# Side-chain changes in a minibinder against a Nudix hydrolase domain-containing protein

The target was a Nudix hydrolase domain-containing protein.

Target sequence: MDLTFKVEQTCFNYRVGAICKHDNKILILQNEGEDYWYVPGGRVKMLENSEDALRRELAEELGVPIEVKRLIWSVESFFTLSERKFHEISFYYEVELHELPANGADHYILNEEGRTYMFKWVPVEELDAYNLQPAFIKEKVKDVSVHTEHIVLQK

Starting minibinder sequence: SKLPEINEGQFDELAEDFMAELRELVRANAPVETLIDLAQRFRNYVAERNPALEERMKETYREGRRIIIDVAARRQAEEAGEEEEEEG

The predicted pose of the binder on its target:
Amino acid sequence: MDLTFKVEQTCFNYRVGAICKHDNKILILQNEGEDYWYVPGGRVKMLENSEDALRRELAEELGVPIEVKRLIWSVESFFTLSERKFHEISFYYEVELHELPANGADHYILNEEGRTYMFKWVPVEELDAYNLQPAFIKEKVKDVSVHTEHIVLQK
Amino acid sequence: SKLPEINEGQFDELAEDFMAELRELVRANAPVETLIDLAQRFRNYVAERNPALEERMKETYREGRRIIIDVAARRQAEEAGEEEEEEG
């Protein structure tokens, strides 16, 4: 059971995300129904720690072994989407891939649970051309701190 | 706030031009990366100049992306088939 719940007009989410780096590129994806991009990851389940959630999600999305290096960002996000207010907690991990999805293709399609996703490797310096969410990732990924950063996003 | 830099009529022209260029690049067998870049430029151009047109832009973007996904999936399947023949 995903750690997501609604109270009146407010929704709580607990998510994880992966910064998968290879050759100064990061892996991002887009769902067929959206005009924004995001990093691999998903919702944390009840009684599941965030690193285990990340491993589970990435196994589904990437299909290759991963090495979770460390937690790099701990994020509190407050935003409104479709007239619903969100209170979101998310953890981002640096991830290393020793084996690349789709034999190292620069882009690939994944069909899962009736949805189609396009995955793409994007050079860090070209991320500004993409509507990557949350937007802080585009700047922070250029110079990741040696210490885990706590980030508060209020809109 | 400042007035939008494009109006609905200009948007209609931009959307038509985007879809026409996309289809032309597909017919010319352009790389999938080129198709993705075109779609991102269209999306960004509209969002930066008139955010009120976001929902209309998204409708056009989804249409373009379906074309891009279909092309990418078809080429992905063709490449996988070619690799299997070379190995067998």

All structures were modeled, so every effect on binding is a prediction rather than a measurement.

## R43K

R43K, in binder helix 2, was computed to be strongly unfavorable relative to the starting design. R43 had rested against target D35 and N131, forming a salt bridge with D35, whereas the lysine candidate could not be placed reliably on the target. Since lysine keeps the charge, arginine's reach or broader hydrogen-bonding group probably mattered.

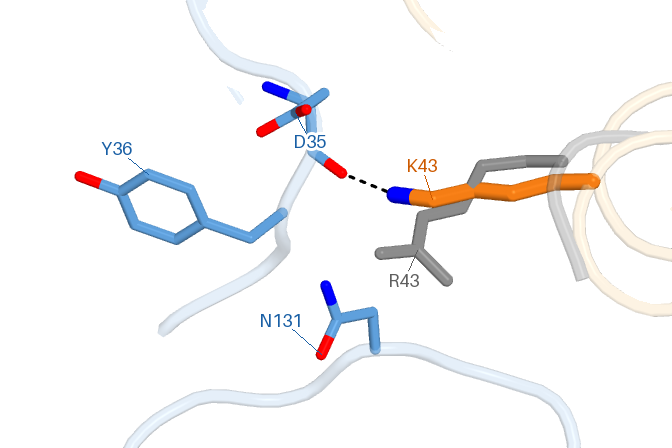
R43K near target D35, Y36 and N131, with the old side chain gray, the new one orange and target residues blue. These views use one predicted model apiece and draw its polar contacts as dashes; the text follows the consensus of the predictions, so the two can differ.

## K58R and R62M

Together, K58R and R62M in helix 3 were computed to be favorable, and this candidate became the running best. R58 preserved the packing and salt bridge with target D35. M62 traded a hydrogen bond to the backbone of target G33 for packing along G33, E34 and D35, a loop that flexible methionine may follow well. Elsewhere, binder E54 no longer lay near the like charge of target D35, binder R43 lost its salt bridge, and binder I69 lost contact with target I109. Neither change could be credited alone.

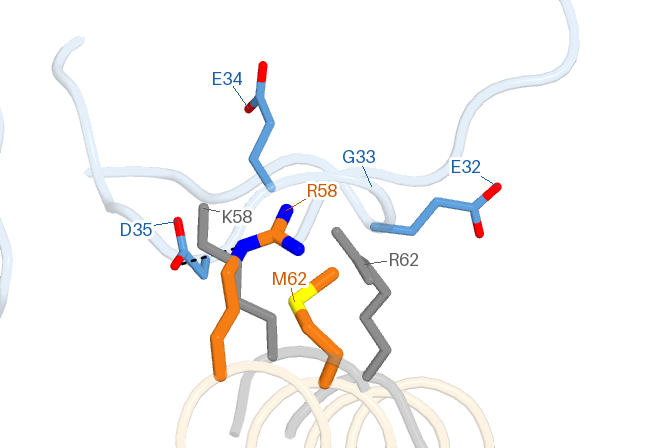
K58R and R62M beside target E32, G33, E34 and D35.

## E33A

The helix 2 change E33A was computed to be highly unfavorable. E33, paired with target K120 in the starting design, lay near the like-charged target D106 in the running best. Alanine only grazed D106, and binder R65 lost its hydrogen bond to the backbone of target E32. Removing a repulsion would ordinarily help, so the local contacts did not explain the penalty.

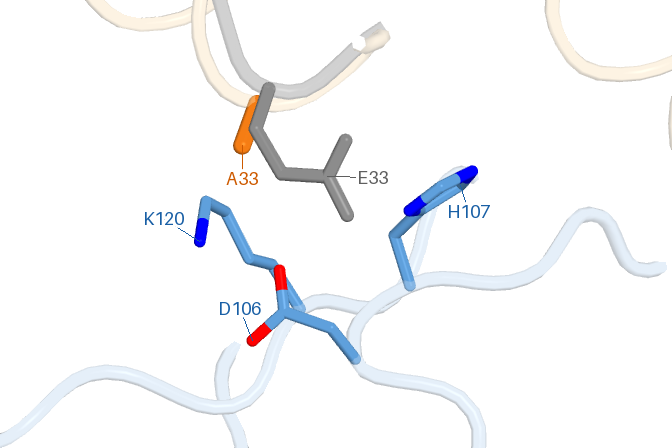
E33A with target D106, H107 and K120.

## V32Y

V32Y, also in helix 2, was computed to be markedly unfavorable. Valine had packed against target H107, but tyrosine left the binding arrangement uncertain. Its large ring may have exceeded the available space.

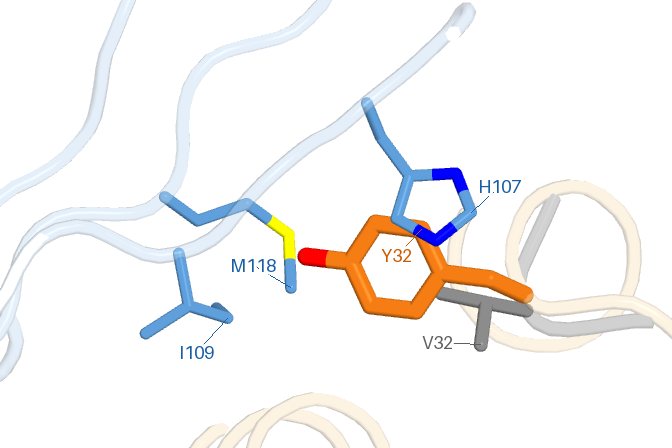
V32Y overlaid on the earlier design's pose, near target H107, I109 and M118.

## R58Y

Introducing R58Y into helix 3 was computed to be strongly unfavorable. Tyrosine still touched target D35 but could not form arginine's salt bridge, while binder R43 regained its own bridge to that aspartate. A bulky, rigid ring may have suited this acidic loop poorly.

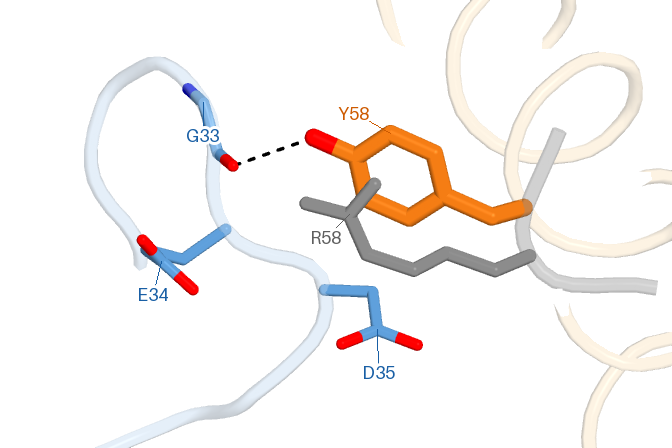
R58Y beside target G33, E34 and D35.

## V32S

The V32S candidate was computed to be very unfavorable. Where valine had met target H107, serine yielded no dependable model of the complex. Alongside the tyrosine result, this suggested a need for a compact, nonpolar side chain.

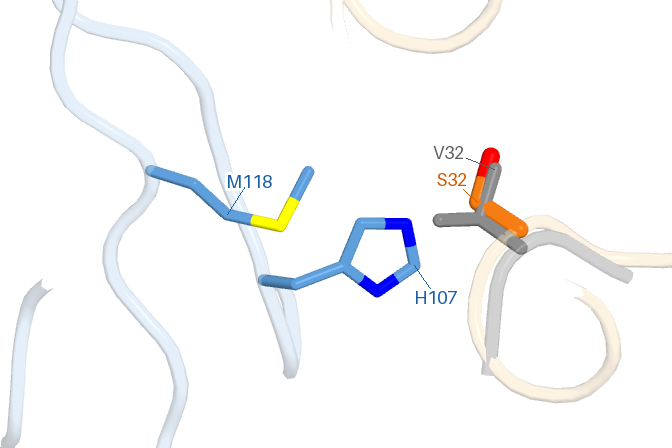
V32S near target H107 and M118.

## I69Q and Q76E

Combining I69Q and Q76E in helix 3 was computed to be highly unfavorable. I69 had leaned on target E32, and Q76 had packed against target I109 and hydrogen-bonded to its backbone. The candidate's placement was too uncertain to assign new contacts. Lost nonpolar surface or glutamate's inability to donate a side-chain hydrogen bond could have been responsible.

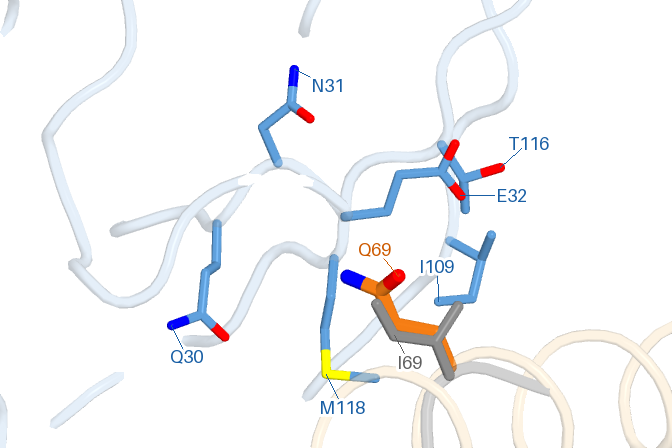
I69Q overlaid on the earlier design's pose, near target E32, I109, T116 and M118.

## R58I

R58I was computed to be roughly neutral, and the running best kept arginine. Isoleucine maintained packing against target D35 without a salt bridge, while binder R43 regained one with D35. The bridge from position 58 thus appeared dispensable, pointing to shape more than lost charge as the likely problem with tyrosine.

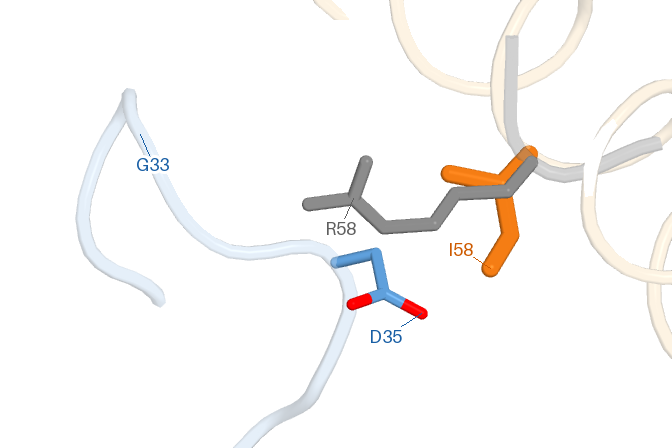
R58I beside target G33 and D35.

## I69V

Shortening the side chain through I69V was computed to make little difference and was not retained. Isoleucine's packing against target E32 gave way to glancing contacts with target I109, T116 and M118. The extra carbon of isoleucine apparently contributed little.

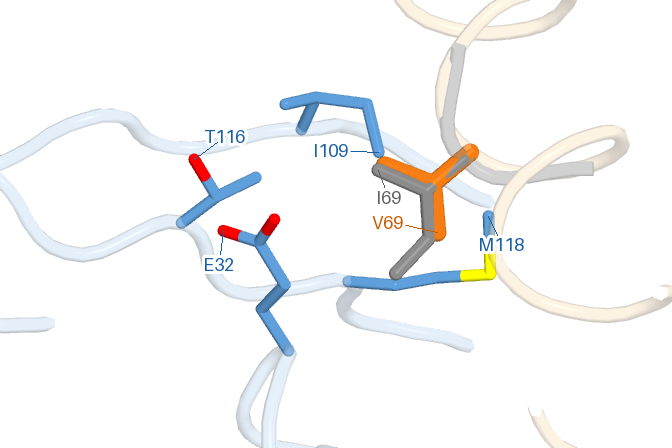
I69V among target E32, I109, T116 and M118.

## R43A and A72F

The pairing of R43A in helix 2 with A72F in helix 3 was computed to be strongly unfavorable. Position 43 gave up its packing against target N131 and made no lasting contact. Position 72, previously against target I109, also reached H107, Y108 and M118, and binder R65 gained contact with target M118. However, binder I36 parted from target K120, and binder Q40 from target A129 and Y130. Either change might have unsettled helix 2.

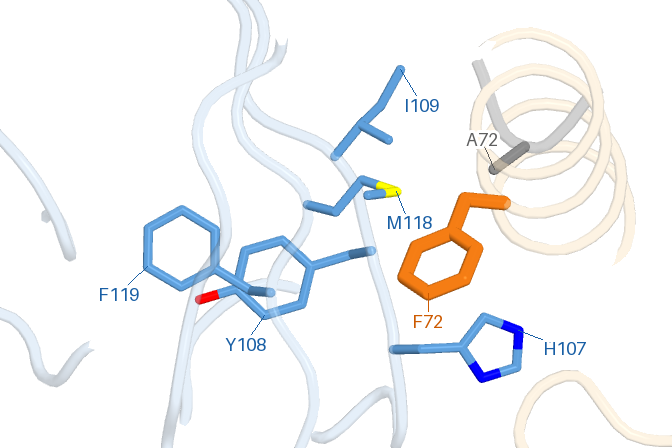
A72F with target H107, Y108, I109, M118 and F119.

## A73L

A73L, in helix 3, was computed to be unfavorable. Both alanine and leucine rested on target I109, so the added bulk found no new partner. The contacts offered no clear reason for the decline.

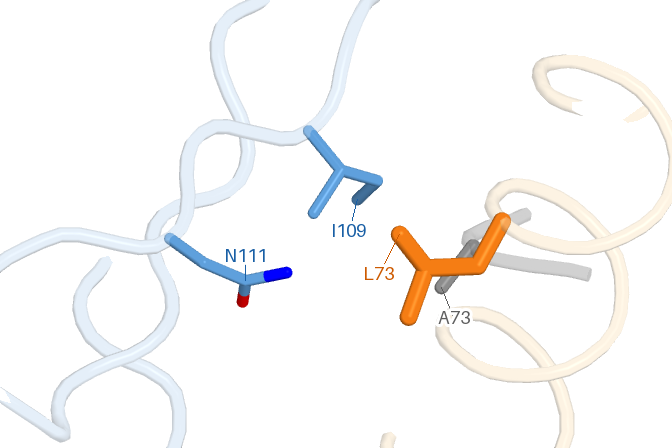
A73L near target I109 and N111.

## A72I

The single change A72I was computed to be unfavorable. Isoleucine extended alanine's contact with target I109 to H107, Y108 and M118. Binder R43 regained its salt bridge to target D35, and binder Y61 gained packing against target Q30. However, binder I69 and A73 lost their respective contacts with target E32 and I109, and binder E54 approached the like-charged target D35. A larger residue here may have shifted the helix at its neighbors' expense.

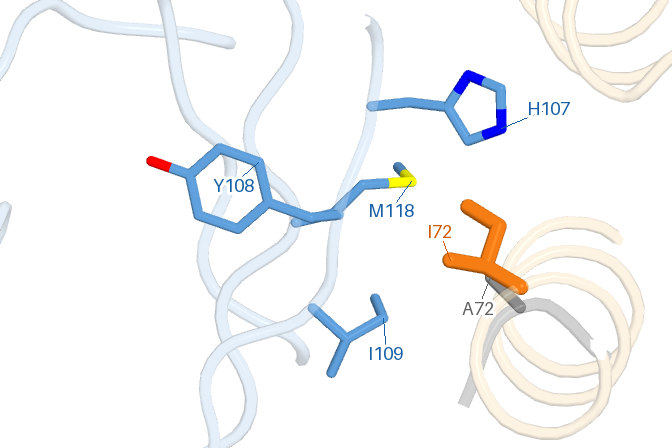
A72I with target H107, Y108, I109 and M118.

## Y61Q and A72P

Made together in helix 3, Y61Q and A72P were computed to be markedly unfavorable. Y61 had hydrogen-bonded to target Q30 and lain against D35, while A72 had touched target I109. No trustworthy bound arrangement emerged for the candidate. Loss of the aromatic ring and proline's tendency to disrupt helices were both plausible causes.

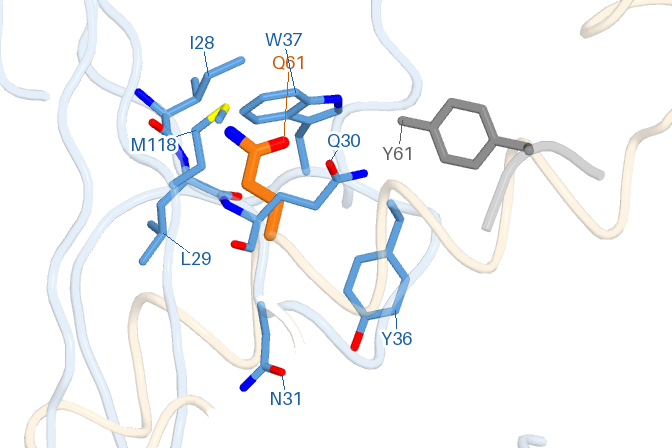
Y61Q overlaid on the earlier design's pose, near target Q30, N31, Y36 and W37.

## I69F

I69F was computed to be favorable and was carried into the running best. Isoleucine had packed only against target E32, whereas phenylalanine also reached target Q30, I109, T116, Y117 and M118. The ring appeared to cover a strand surface that isoleucine and valine were too short to engage fully, and it cost no contacts elsewhere.

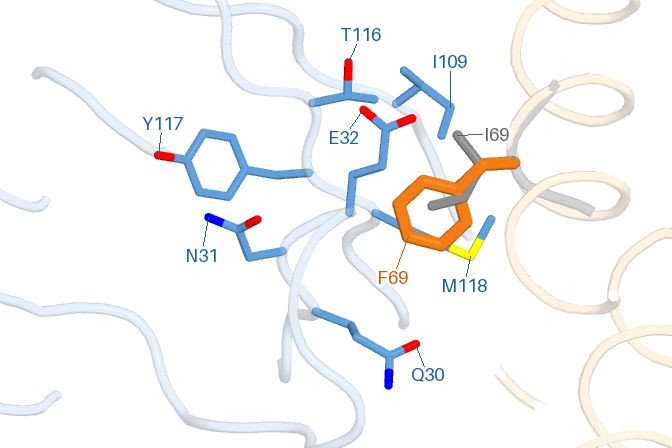
I69F among target Q30, E32, I109, T116, Y117 and M118.

## Q40N

In helix 2, Q40N was computed to be favorable, giving a new running best. Glutamine had hydrogen-bonded to target W37 and the A129 backbone and packed against Y130, while asparagine merely brushed these residues. Binder I36, however, gained packing against target W37 and Y130. Binder E33 lost its packing against target D106 and came near the like-charged target E126. The shorter amide may have let I36 settle against the aromatic rings, outweighing the lost hydrogen bonds.

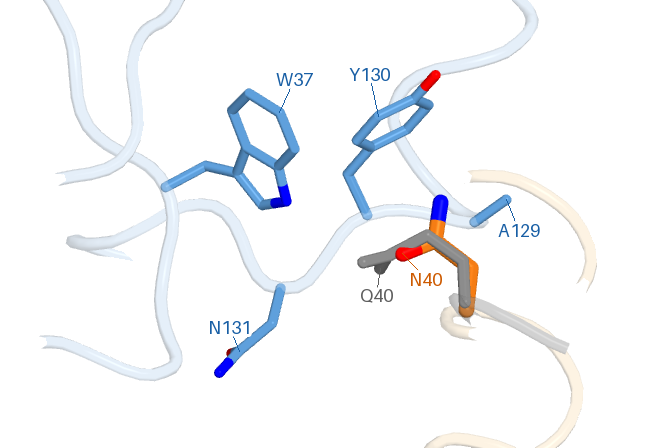
Q40N beside target W37, A129, Y130 and N131.

## N40P

N40P was computed to be highly unfavorable, and asparagine was retained. Proline packed against target Y130, which asparagine had only skimmed. Binder I36 exchanged target Y130 for H107, binder D37 gained a hydrogen bond to target Y130, and binder E33 moved away from target E126. Proline lacks a backbone amide hydrogen and may have distorted helix 2 enough to outweigh the new contacts.

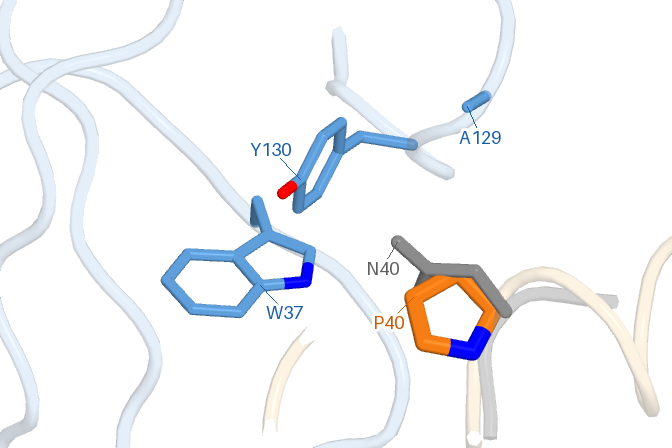
N40P beside target W37, A129 and Y130.

## The design with Q40N, K58R, R62M and I69F

The overall best design carried Q40N, K58R, R62M and I69F. It was computed to be far more favorable than the start, and its interface was predicted with confidence.

Final minibinder sequence: SKLPEINEGQFDELAEDFMAELRELVRANAPVETLIDLANRFRNYVAERNPALEERMRETYMEGRRIIFDVAARRQAEEAGEEEEEEG

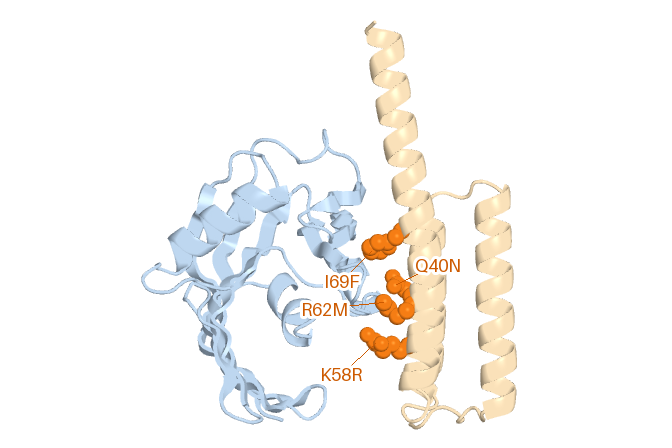
The whole final complex, with the target pale blue, the binder pale orange and side chains that differ from the start as orange spheres.

## What the predictions favored

On binder helix 3, the predictions favored phenylalanine at 69, spread across the target strands around Q30 and M118, with small alanines at 72 and 73 against target I109. At the target loop containing D35, they favored M62 together with arginine or isoleucine at 58. Binder Y61, R65 and Q76 supplied hydrogen bonds, although none was changed alone.

On helix 2, they favored compact valine at 32 against target H107, glutamate over alanine at 33, a short amide at 40, and arginine at 43 against target N131. Binder I36 packed against target W37, M118, K120 and Y130, and binder N44 hydrogen-bonded to the backbone of target A129, though neither was varied.

The predictions argued against tyrosine at binder positions 32 or 58, serine at 32, lysine at 43, proline at 40, and added bulk at 72 or 73, even where it created new contacts.